Fitting a minibinder to a winged helix-turn-helix domain

A site that mixes exposed hydrophobic side chains with small polar groups and positive charges poses a chemical problem: a binder must cover the greasy parts while compensating any polar group that it cuts off from water. The target here, a winged helix-turn-helix domain-containing protein from Paenibacillaceae, presents such a surface across its helices and neighbouring strands.

Target sequence: MQAQLRRHRPQSSYPAKVLRLNKLVLDIDNYVLRNDGKSFPVTPVECKLLALFMQNPDRVLTKREIYKQVWNHENFDGNNLSVFISKLRNILEPTEGSPHYLHSIRGIGYKFSGDGQ

Starting minibinder, 83 residues: SNPSLNLKPSEKIIKLFEDAAEEIGKKYEPEYGKELRGAVKFLRAEGATRKTFIDTFATAALDFEAAAAKEVIAFLKKIAALQ

Predicted complex (target, then binder):
């Protein structure tokens, strides 16, 4: 098996550092979401959550799967995912005319619309 | 627009959210109450604004059965109007 040489701390090719979907650009290294040209700083948790959704467009993700992927199997007392979903909606859908990226699937989890519908 | 929405809720306002969580859990499903109560604990510790409490309850209610969701929304309209 040929060993793959990697430069230490390279500027890697897309999409390892930047995720693009519709009018969204997530800069993972700098914790910034650009939404239709406007920049929003995000926390590390928000960044992980956005990356998960943007890498799985149009797929229903269960609450359990989201907790596993974002909090690395940590349990949050009181089921506080709705706190973070609400925070994401504020930056994804800042106005009434914004695309509807994040959809609740009752009793299951959430779906991220790749085309904002 | 109510300027109090952008401030941390008073202990009286937080109590109203806690009572609503308990009532929803008792009237509909215990798991609804558990989720709402957990959100209150997290948001209180974070020092969140009243608007954030409201937005979070609304987000959680999207996961509830229709009757429970309607009651949460009615509560939120009242709480948004309070000074």
């Amino acid at each position: 098996m040929q060993a793959q040489l990697r430069r230490h701390r390279p500027q890697s090719s897309y999409p390892a550092k930047v995720l693009r979907l519709n009018k969204l650009v997530l800069d993972i290294d700098n914790y910034v979401l650009r939404n239709d040209g406007k920049s929003f700083p995000v926390t590390p948790v928000e960044c992980k959550l956005l990356a998960l959704f943007m890498q799985n467009p149009d797929r229903v993700l269960t609450k359990r799967e989201i907790y596993k992927q974002v909090w690395n199997h940590e349990n949050f007392d009181g089921n506080n995912l709705s706190v973070f979903i609400s925070k994401l909606r504020n930056i994804l859908e800042p106005t009434e005319g914004s695309p509807h990226y994040l959809h609740s699937i009752r009793g299951i989890g959430y779906k991220f619309s790749g085309d904002g519908q | 627009s109510n300027p109090s929405l952008n401030l941390k809720p008073s202990e009286k306002i937080i109590k109203l959210f806690e009572d609503a969580a308990e009532e929803i859990g008792k009237k509909y499903e215990p798991e609804y109450g558990k989720e709402l109560r957990g959100a209150v604990k997290f948001l209180r510790a974070e020092g969140a604004t009243r608007k954030t409490f409201i937005d979070t309850f609304a987000t959680a209610a999207l996961d509830f059965e229709a009757a429970a969701a309607k009651e949460v929304i009615a509560f939120l309209k009242k709480i948004a109007a309070l000074q």

All structures and binding effects described here are computed, and experiments would be needed to confirm them.

The starting binder engages through two helices. On helix 2, Phe42 and Leu43 cover target Val83, Glu46 pairs with target Lys87, and Glu35 reaches target Lys63, Asn79 and Ser82. On helix 3, Thr56 and Thr59 rest around target Ser82, Leu62 meets target Ser104, and Asp63 engages target Lys63 and Gly107. Each round mutates the current lead, the best binder so far, and is judged against it.

Round 1 tests p.Ala66Glu in helix 4, where alanine has no lasting contact with the target. Predicted affinity increases, and the variant becomes the current lead. The glutamate only grazes target Arg106, so the gain may reflect loose electrostatic attraction to that positive side chain.

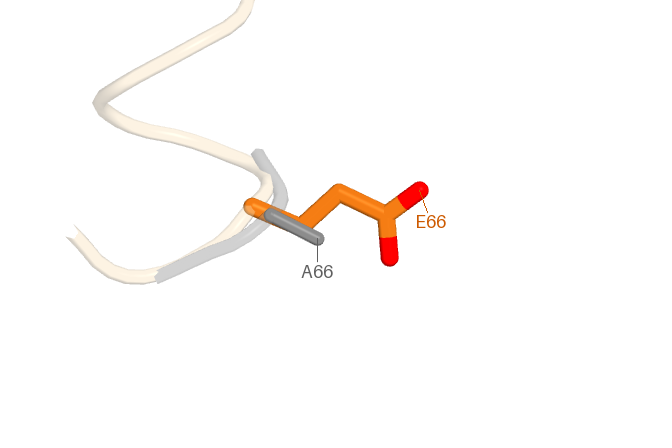
The p.Ala66Glu site, with the old side chain gray and the new one orange; target residues, blue in other close-ups, are too distant to be drawn. Here and below, any dashes link polar atoms that lie close in one sampled model; the text goes by what most predictions agree on, which may be fewer bonds.

Round 2 brings p.Thr59Asp to helix 3, where threonine lies against target Ser82, Ile85 and Ser86. The mutation is predicted to weaken binding greatly and is dropped. No reliable bound arrangement emerges. A plausible cause is that aspartate lacks threonine's methyl group and puts a charge in a closely packed spot.

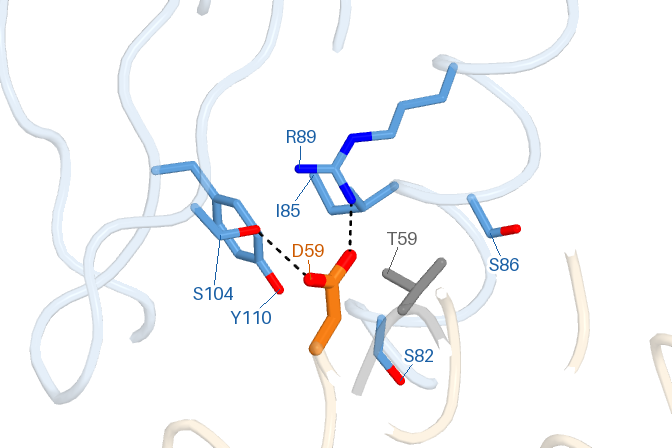
The p.Thr59Asp site with target residues including Ser82, Ile85, Ser86 and Arg89.

In round 3, p.Thr59Ser alters the same contact with target Ser82, Ile85 and Ser86. Predicted affinity decreases sharply, so threonine stays. The binder again cannot be placed with confidence. Because serine keeps the hydroxyl and lacks only the methyl, the result suggests that threonine's branched shape matters here.

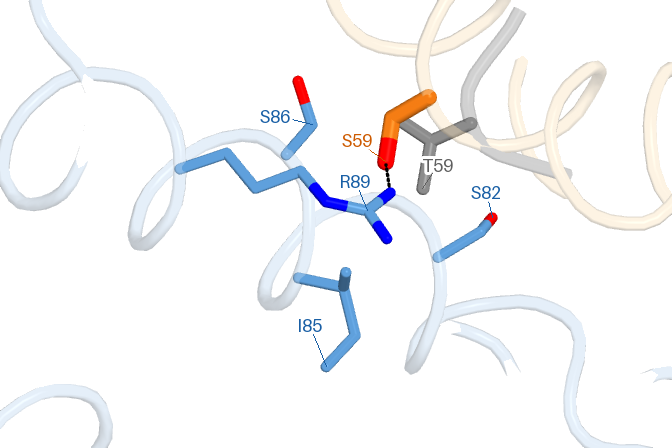
Binder p.Thr59Ser beside target Ser82, Ile85, Ser86 and Arg89.

Round 4 combines p.Thr59Asn/p.Asp63Tyr in helix 3. Thr59 has the packing just described, while Asp63 forms a salt bridge with target Lys63 and a hydrogen bond to the backbone of target Gly107. The pair is predicted to weaken binding severely and is discarded. The complex is too uncertain to assign new contacts. Losing threonine is a reasonable suspect, although this round cannot separate the mutations.

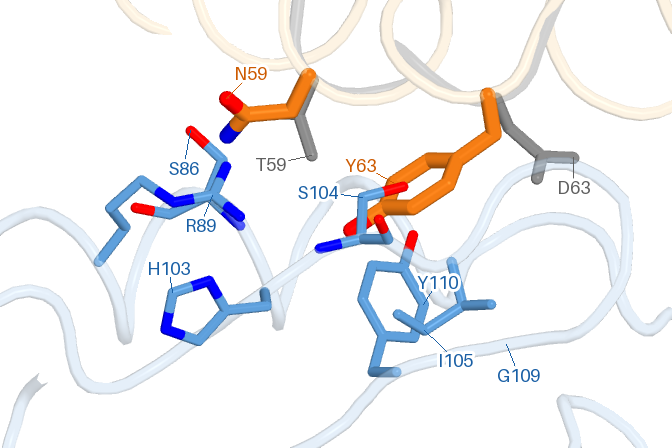
The p.Thr59Asn/p.Asp63Tyr variant laid onto the earlier design's pose, with target residues including Ser86, Arg89, Ser104 and Tyr110.

Round 5 moves to helix 2 with p.Gly38Tyr, replacing a glycine that brushes target Asn79. A large decrease in predicted affinity follows, and glycine is retained. The variant has no dependable docking geometry, perhaps because an aromatic ring needs more room than this spot offers.

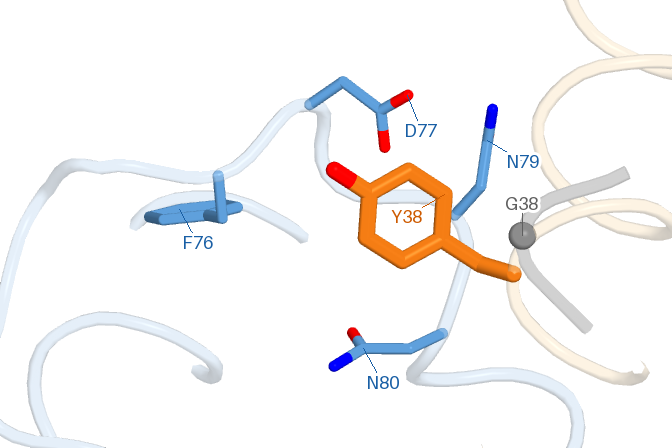
Binder p.Gly38Tyr near target Phe76, Asp77, Asn79 and Asn80.

Round 6 changes both contact helices with p.Phe42Met/p.Leu62Ala. In the current lead, Phe42 rests on target Val83 and Phe84, and Leu62 on target Ser104. Together the mutations are predicted to strengthen binding, and both are carried forward. Met42 fits against target Asn80, Val83 and Phe84, while Ala62 only skims target Ser104 and Arg106. Flexible methionine may follow the surface better than a rigid ring, but neither mutation can be credited alone.

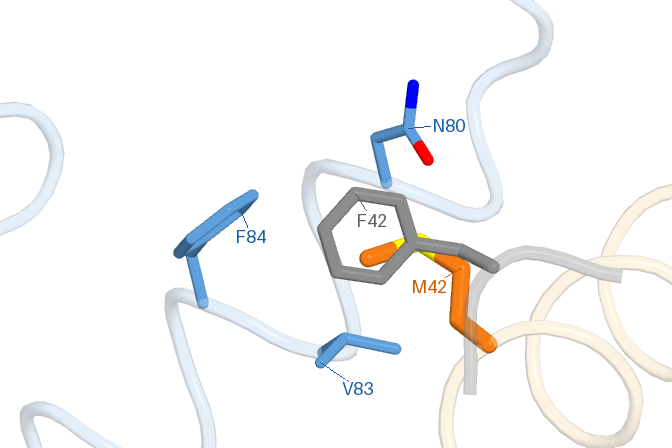
The p.Phe42Met site with target Asn80, Val83 and Phe84.

Round 7 introduces p.Thr52Glu at a helix 3 position with no persistent target contact. Predicted affinity increases, so Glu52 joins the current lead. It finds no steady partner either, and the contacts do not explain the gain. Longer-range attraction to the positively charged site is one possibility.

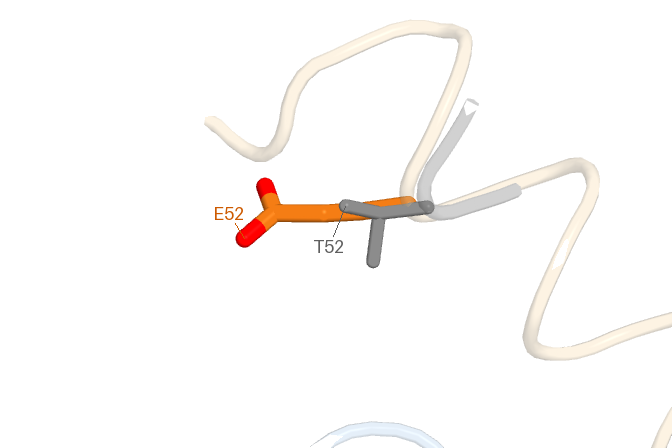
The p.Thr52Glu site, with no target residue near enough to be drawn.

Round 8 applies p.Ala62Glu to the helix 3 alanine that lightly touches target Ser104 and Arg106. This mutation is predicted to strengthen binding and is kept. Glu62 lies against target Ser104 and forms a salt bridge with target Arg89. Its methylene groups probably restore some packing while carrying the carboxylate within reach of the arginine.

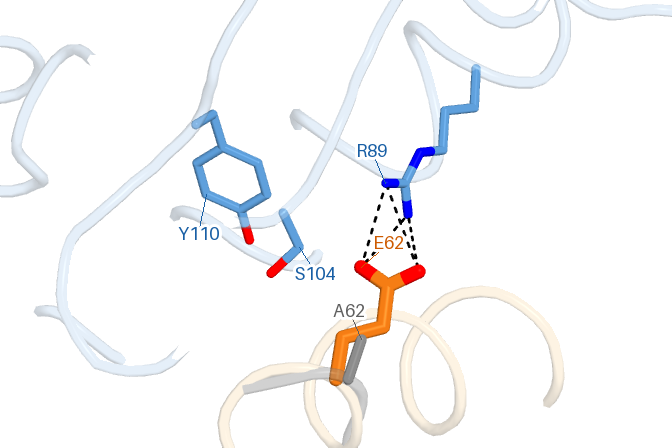
Binder p.Ala62Glu with target Arg89, Ser104 and Tyr110.

Round 9 pairs p.Glu23Arg/p.Thr59Asn. Glu23 in helix 1 makes no regular target contact, and Thr59 now sits against target Ser82 and Ile85. Predicted affinity decreases steeply, and neither mutation is kept. Arg23 remains without a target partner. Asn59 rests on target Ser86 and hydrogen bonds to it and to target Arg89, but gives up threonine's contacts. New hydrogen bonds may not repay the lost packing, though the charge reversal at binder position 23 could also contribute.

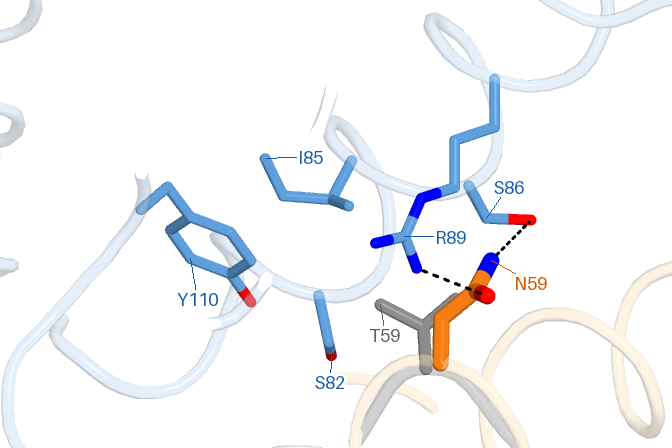
The p.Thr59Asn site among target Ser82, Ile85, Ser86, Arg89 and Tyr110.

Round 10 tries p.Lys34Tyr on helix 2, where lysine does not consistently reach the target. Predicted affinity is essentially unchanged, and the current lead stands. Tyrosine makes no lasting contact either, so its ring presumably adds little buried surface.

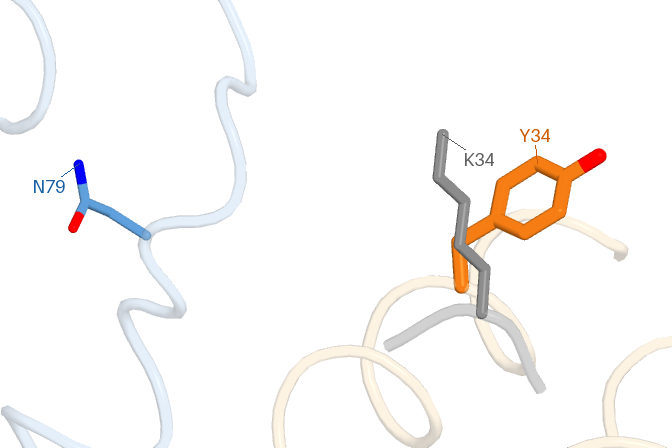
Binder p.Lys34Tyr with target Asn79.

In round 11, p.Ala39Tyr replaces a helix 2 alanine in glancing contact with target Val83. It is predicted to weaken binding substantially and is set aside. Tyr39 presses against target Asn79, Asn80, Ser82 and Val83, hydrogen bonding to both the side chain and backbone of Ser82. Binder Lys51 and Thr56 gain hydrogen bonds to target Asn90 and Ser86, respectively, while binder Glu35 loses its bond to target Ser82. These scattered changes suggest that the ring shifts the binder into a less favorable fit, despite the added contacts.

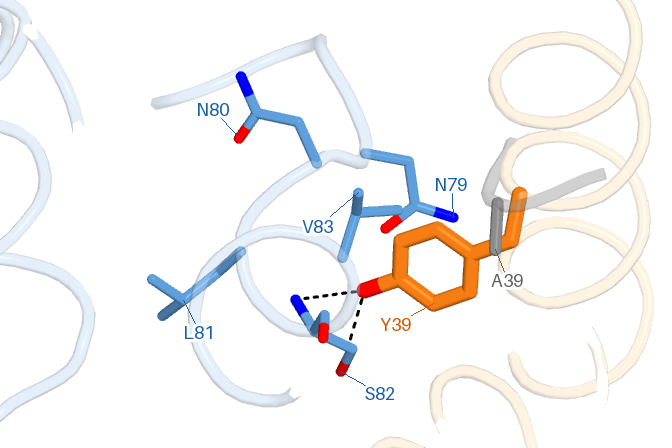
The p.Ala39Tyr site with target Asn79, Asn80, Leu81, Ser82 and Val83.

Round 12 examines p.Gly38Asp, at the helix 2 glycine that now just reaches target Asn80. There is little change in predicted binding, and glycine stays. Aspartate makes the same marginal contact. Alongside the tyrosine result, this implies room for a modest side chain but no obvious reward for adding one.

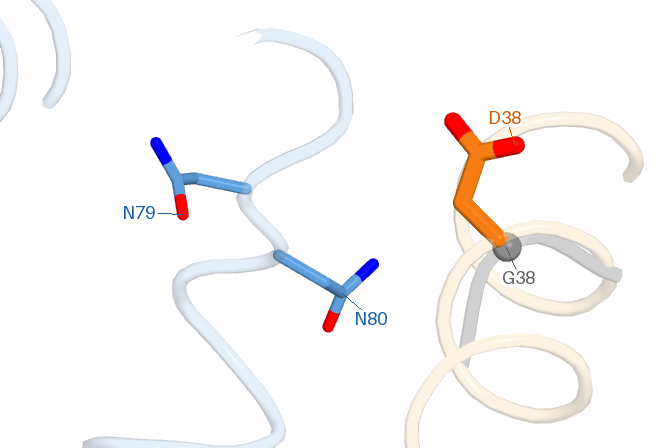
Binder p.Gly38Asp beside target Asn79 and Asn80.

Round 13 makes p.Glu46Tyr in helix 2, where glutamate forms a salt bridge with target Lys87. Predicted affinity holds about level, so the mutation is not adopted. Tyr46 leans on that lysine, and binder Met42 picks up contact with target Asn79. Lysine has a long hydrocarbon stem, and packing against it may offset the lost charge pair.

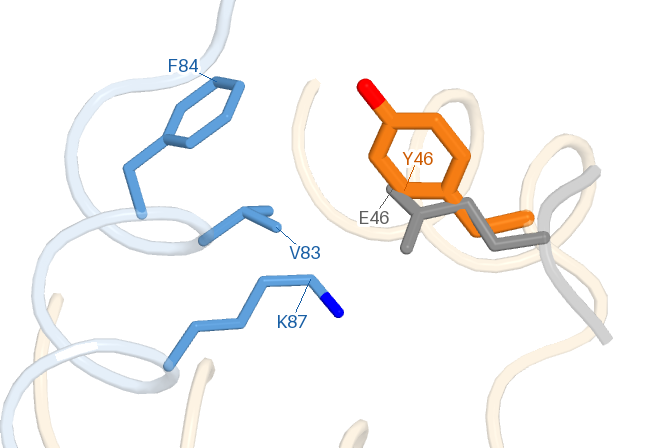
The p.Glu46Tyr site with target Val83, Phe84 and Lys87.

Round 14 shortens the same partner of target Lys87 through p.Glu46Asp. Binding is predicted to stay much the same, and Glu46 remains. Aspartate preserves the salt bridge, probably because the flexible lysine can accommodate a shorter acid.

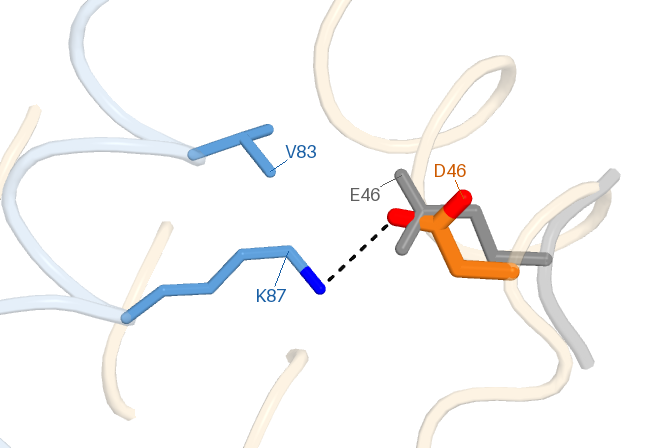
Binder p.Glu46Asp near target Val83 and Lys87.

Round 15 tests p.Asp63Tyr alone, replacing the helix 3 link to target Lys63 and the Gly107 backbone. Predicted affinity hardly moves, leaving the current lead in place. Tyr63 lies across target Lys63, Gly107, Ile108 and Gly109, with a hydrogen bond between its backbone and that of Gly107. Binder Glu35 gains a salt bridge to target Lys63, a hydrogen bond to the backbone of target Leu81 and packing against target Ser82. These interactions appear to compensate, which points toward p.Thr59Asn as the main liability in round 4, although the surrounding design has since changed.

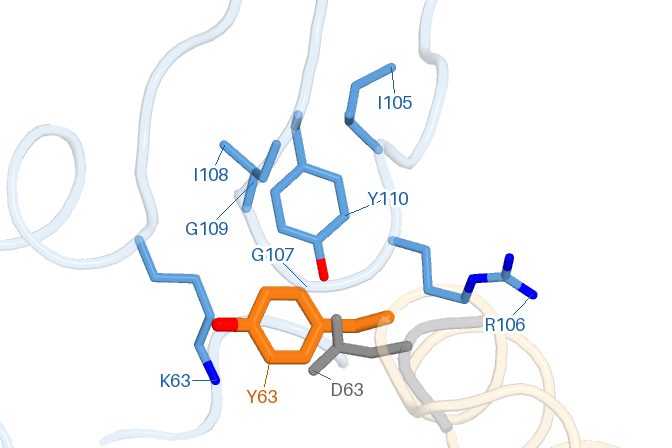
The p.Asp63Tyr site with target Lys63 and the stretch from Ile105 to Tyr110.

Round 16 joins p.Met42Glu/p.Thr59Asp. Met42 on helix 2 covers target Asn80, Val83 and Phe84, and Thr59 on helix 3 meets target Ser82 and Ile85. The combination is predicted to weaken binding greatly and is rejected. Glu42 keeps methionine's neighbours and adds a hydrogen bond to target Asn80. Asp59 turns to target Ser86 and Arg89, with a hydrogen bond to the former and a salt bridge to the latter. Stripping water from these acids may cost more than the new bonds return. Since p.Thr59Asp fares poorly alone, the effect of Glu42 is unresolved.

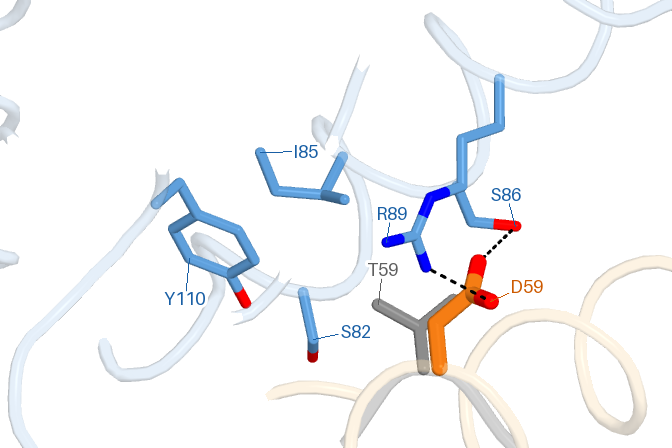
Binder p.Thr59Asp among target Ser82, Ile85, Ser86, Arg89 and Tyr110.

Round 17 places p.Glu62Tyr in helix 3, where glutamate pairs with target Arg89 and rests on target Ser104. Predicted affinity decreases markedly, and glutamate is retained. Tyr62 keeps the Ser104 contact and makes a backbone hydrogen bond with target Arg106, but the salt bridge is gone. That loss, possibly compounded by the ring's bulk, is the likely cause.

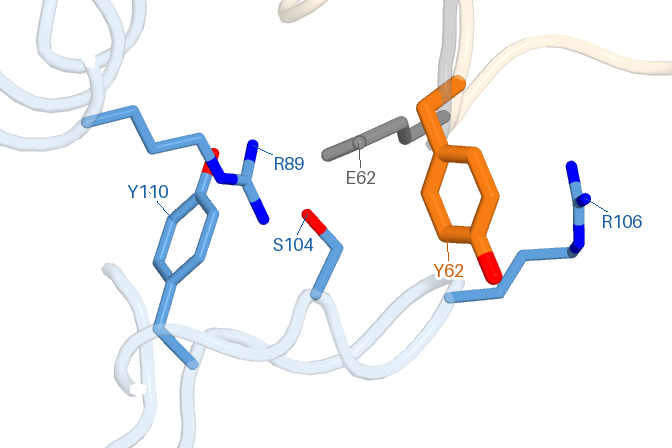
The p.Glu62Tyr site with target Arg89, Ser104, Arg106 and Tyr110.

The best design overall is the lead established in round 8, carrying p.Phe42Met/p.Thr52Glu/p.Leu62Glu/p.Ala66Glu. Its predicted affinity is far higher than that of the starting binder, and its interface is modelled with confidence.

Final sequence: SNPSLNLKPSEKIIKLFEDAAEEIGKKYEPEYGKELRGAVKMLRAEGATRKEFIDTFATAAEDFEEAAAKEVIAFLKKIAALQ

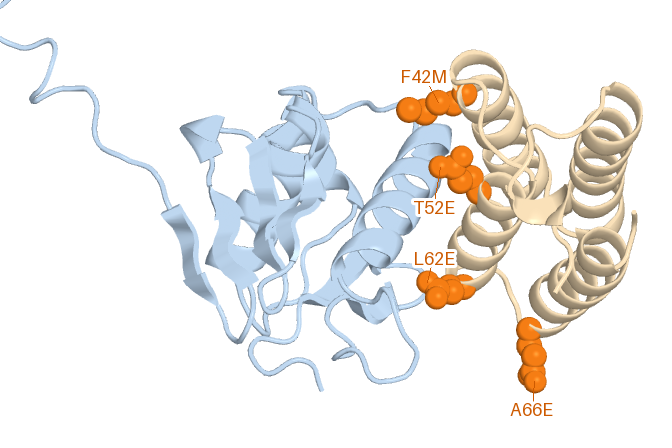
The whole final complex, with the target pale blue, the binder pale orange and the side chains that differ from the start as orange spheres.

Against this target, the predictions favor a closely fitted centre bordered by acidic side chains. Binder position 59 prefers threonine, whose small, branched side chain sits against target Ser82 and Ile85; every variant that replaces it fares far worse. Binder Met42, Leu43 and Thr56 supply packing around target Val83, with methionine also covering target Asn80 and Phe84, although its individual benefit is untested. Binder Glu35 hydrogen bonds to target Ser82, and binder Phe64 adds a backbone hydrogen bond with target Arg106.

Around that centre, the predictions favor glutamate at binder position 62, paired with target Arg89. Glutamates at binder positions 52 and 66 also help, despite little or no direct contact. The acids at binder positions 46 and 63 pair with target Lys87 and Lys63 but are more negotiable: tyrosine serves about equally well at either, as does aspartate at 46.

The changes to avoid, by these predictions, are replacing binder Thr59, exchanging Glu62 for tyrosine, and putting a ring as large as tyrosine's in place of Gly38 or Ala39. At this site, extra hydrogen bonds do not appear to make up for disturbing the fit of small side chains.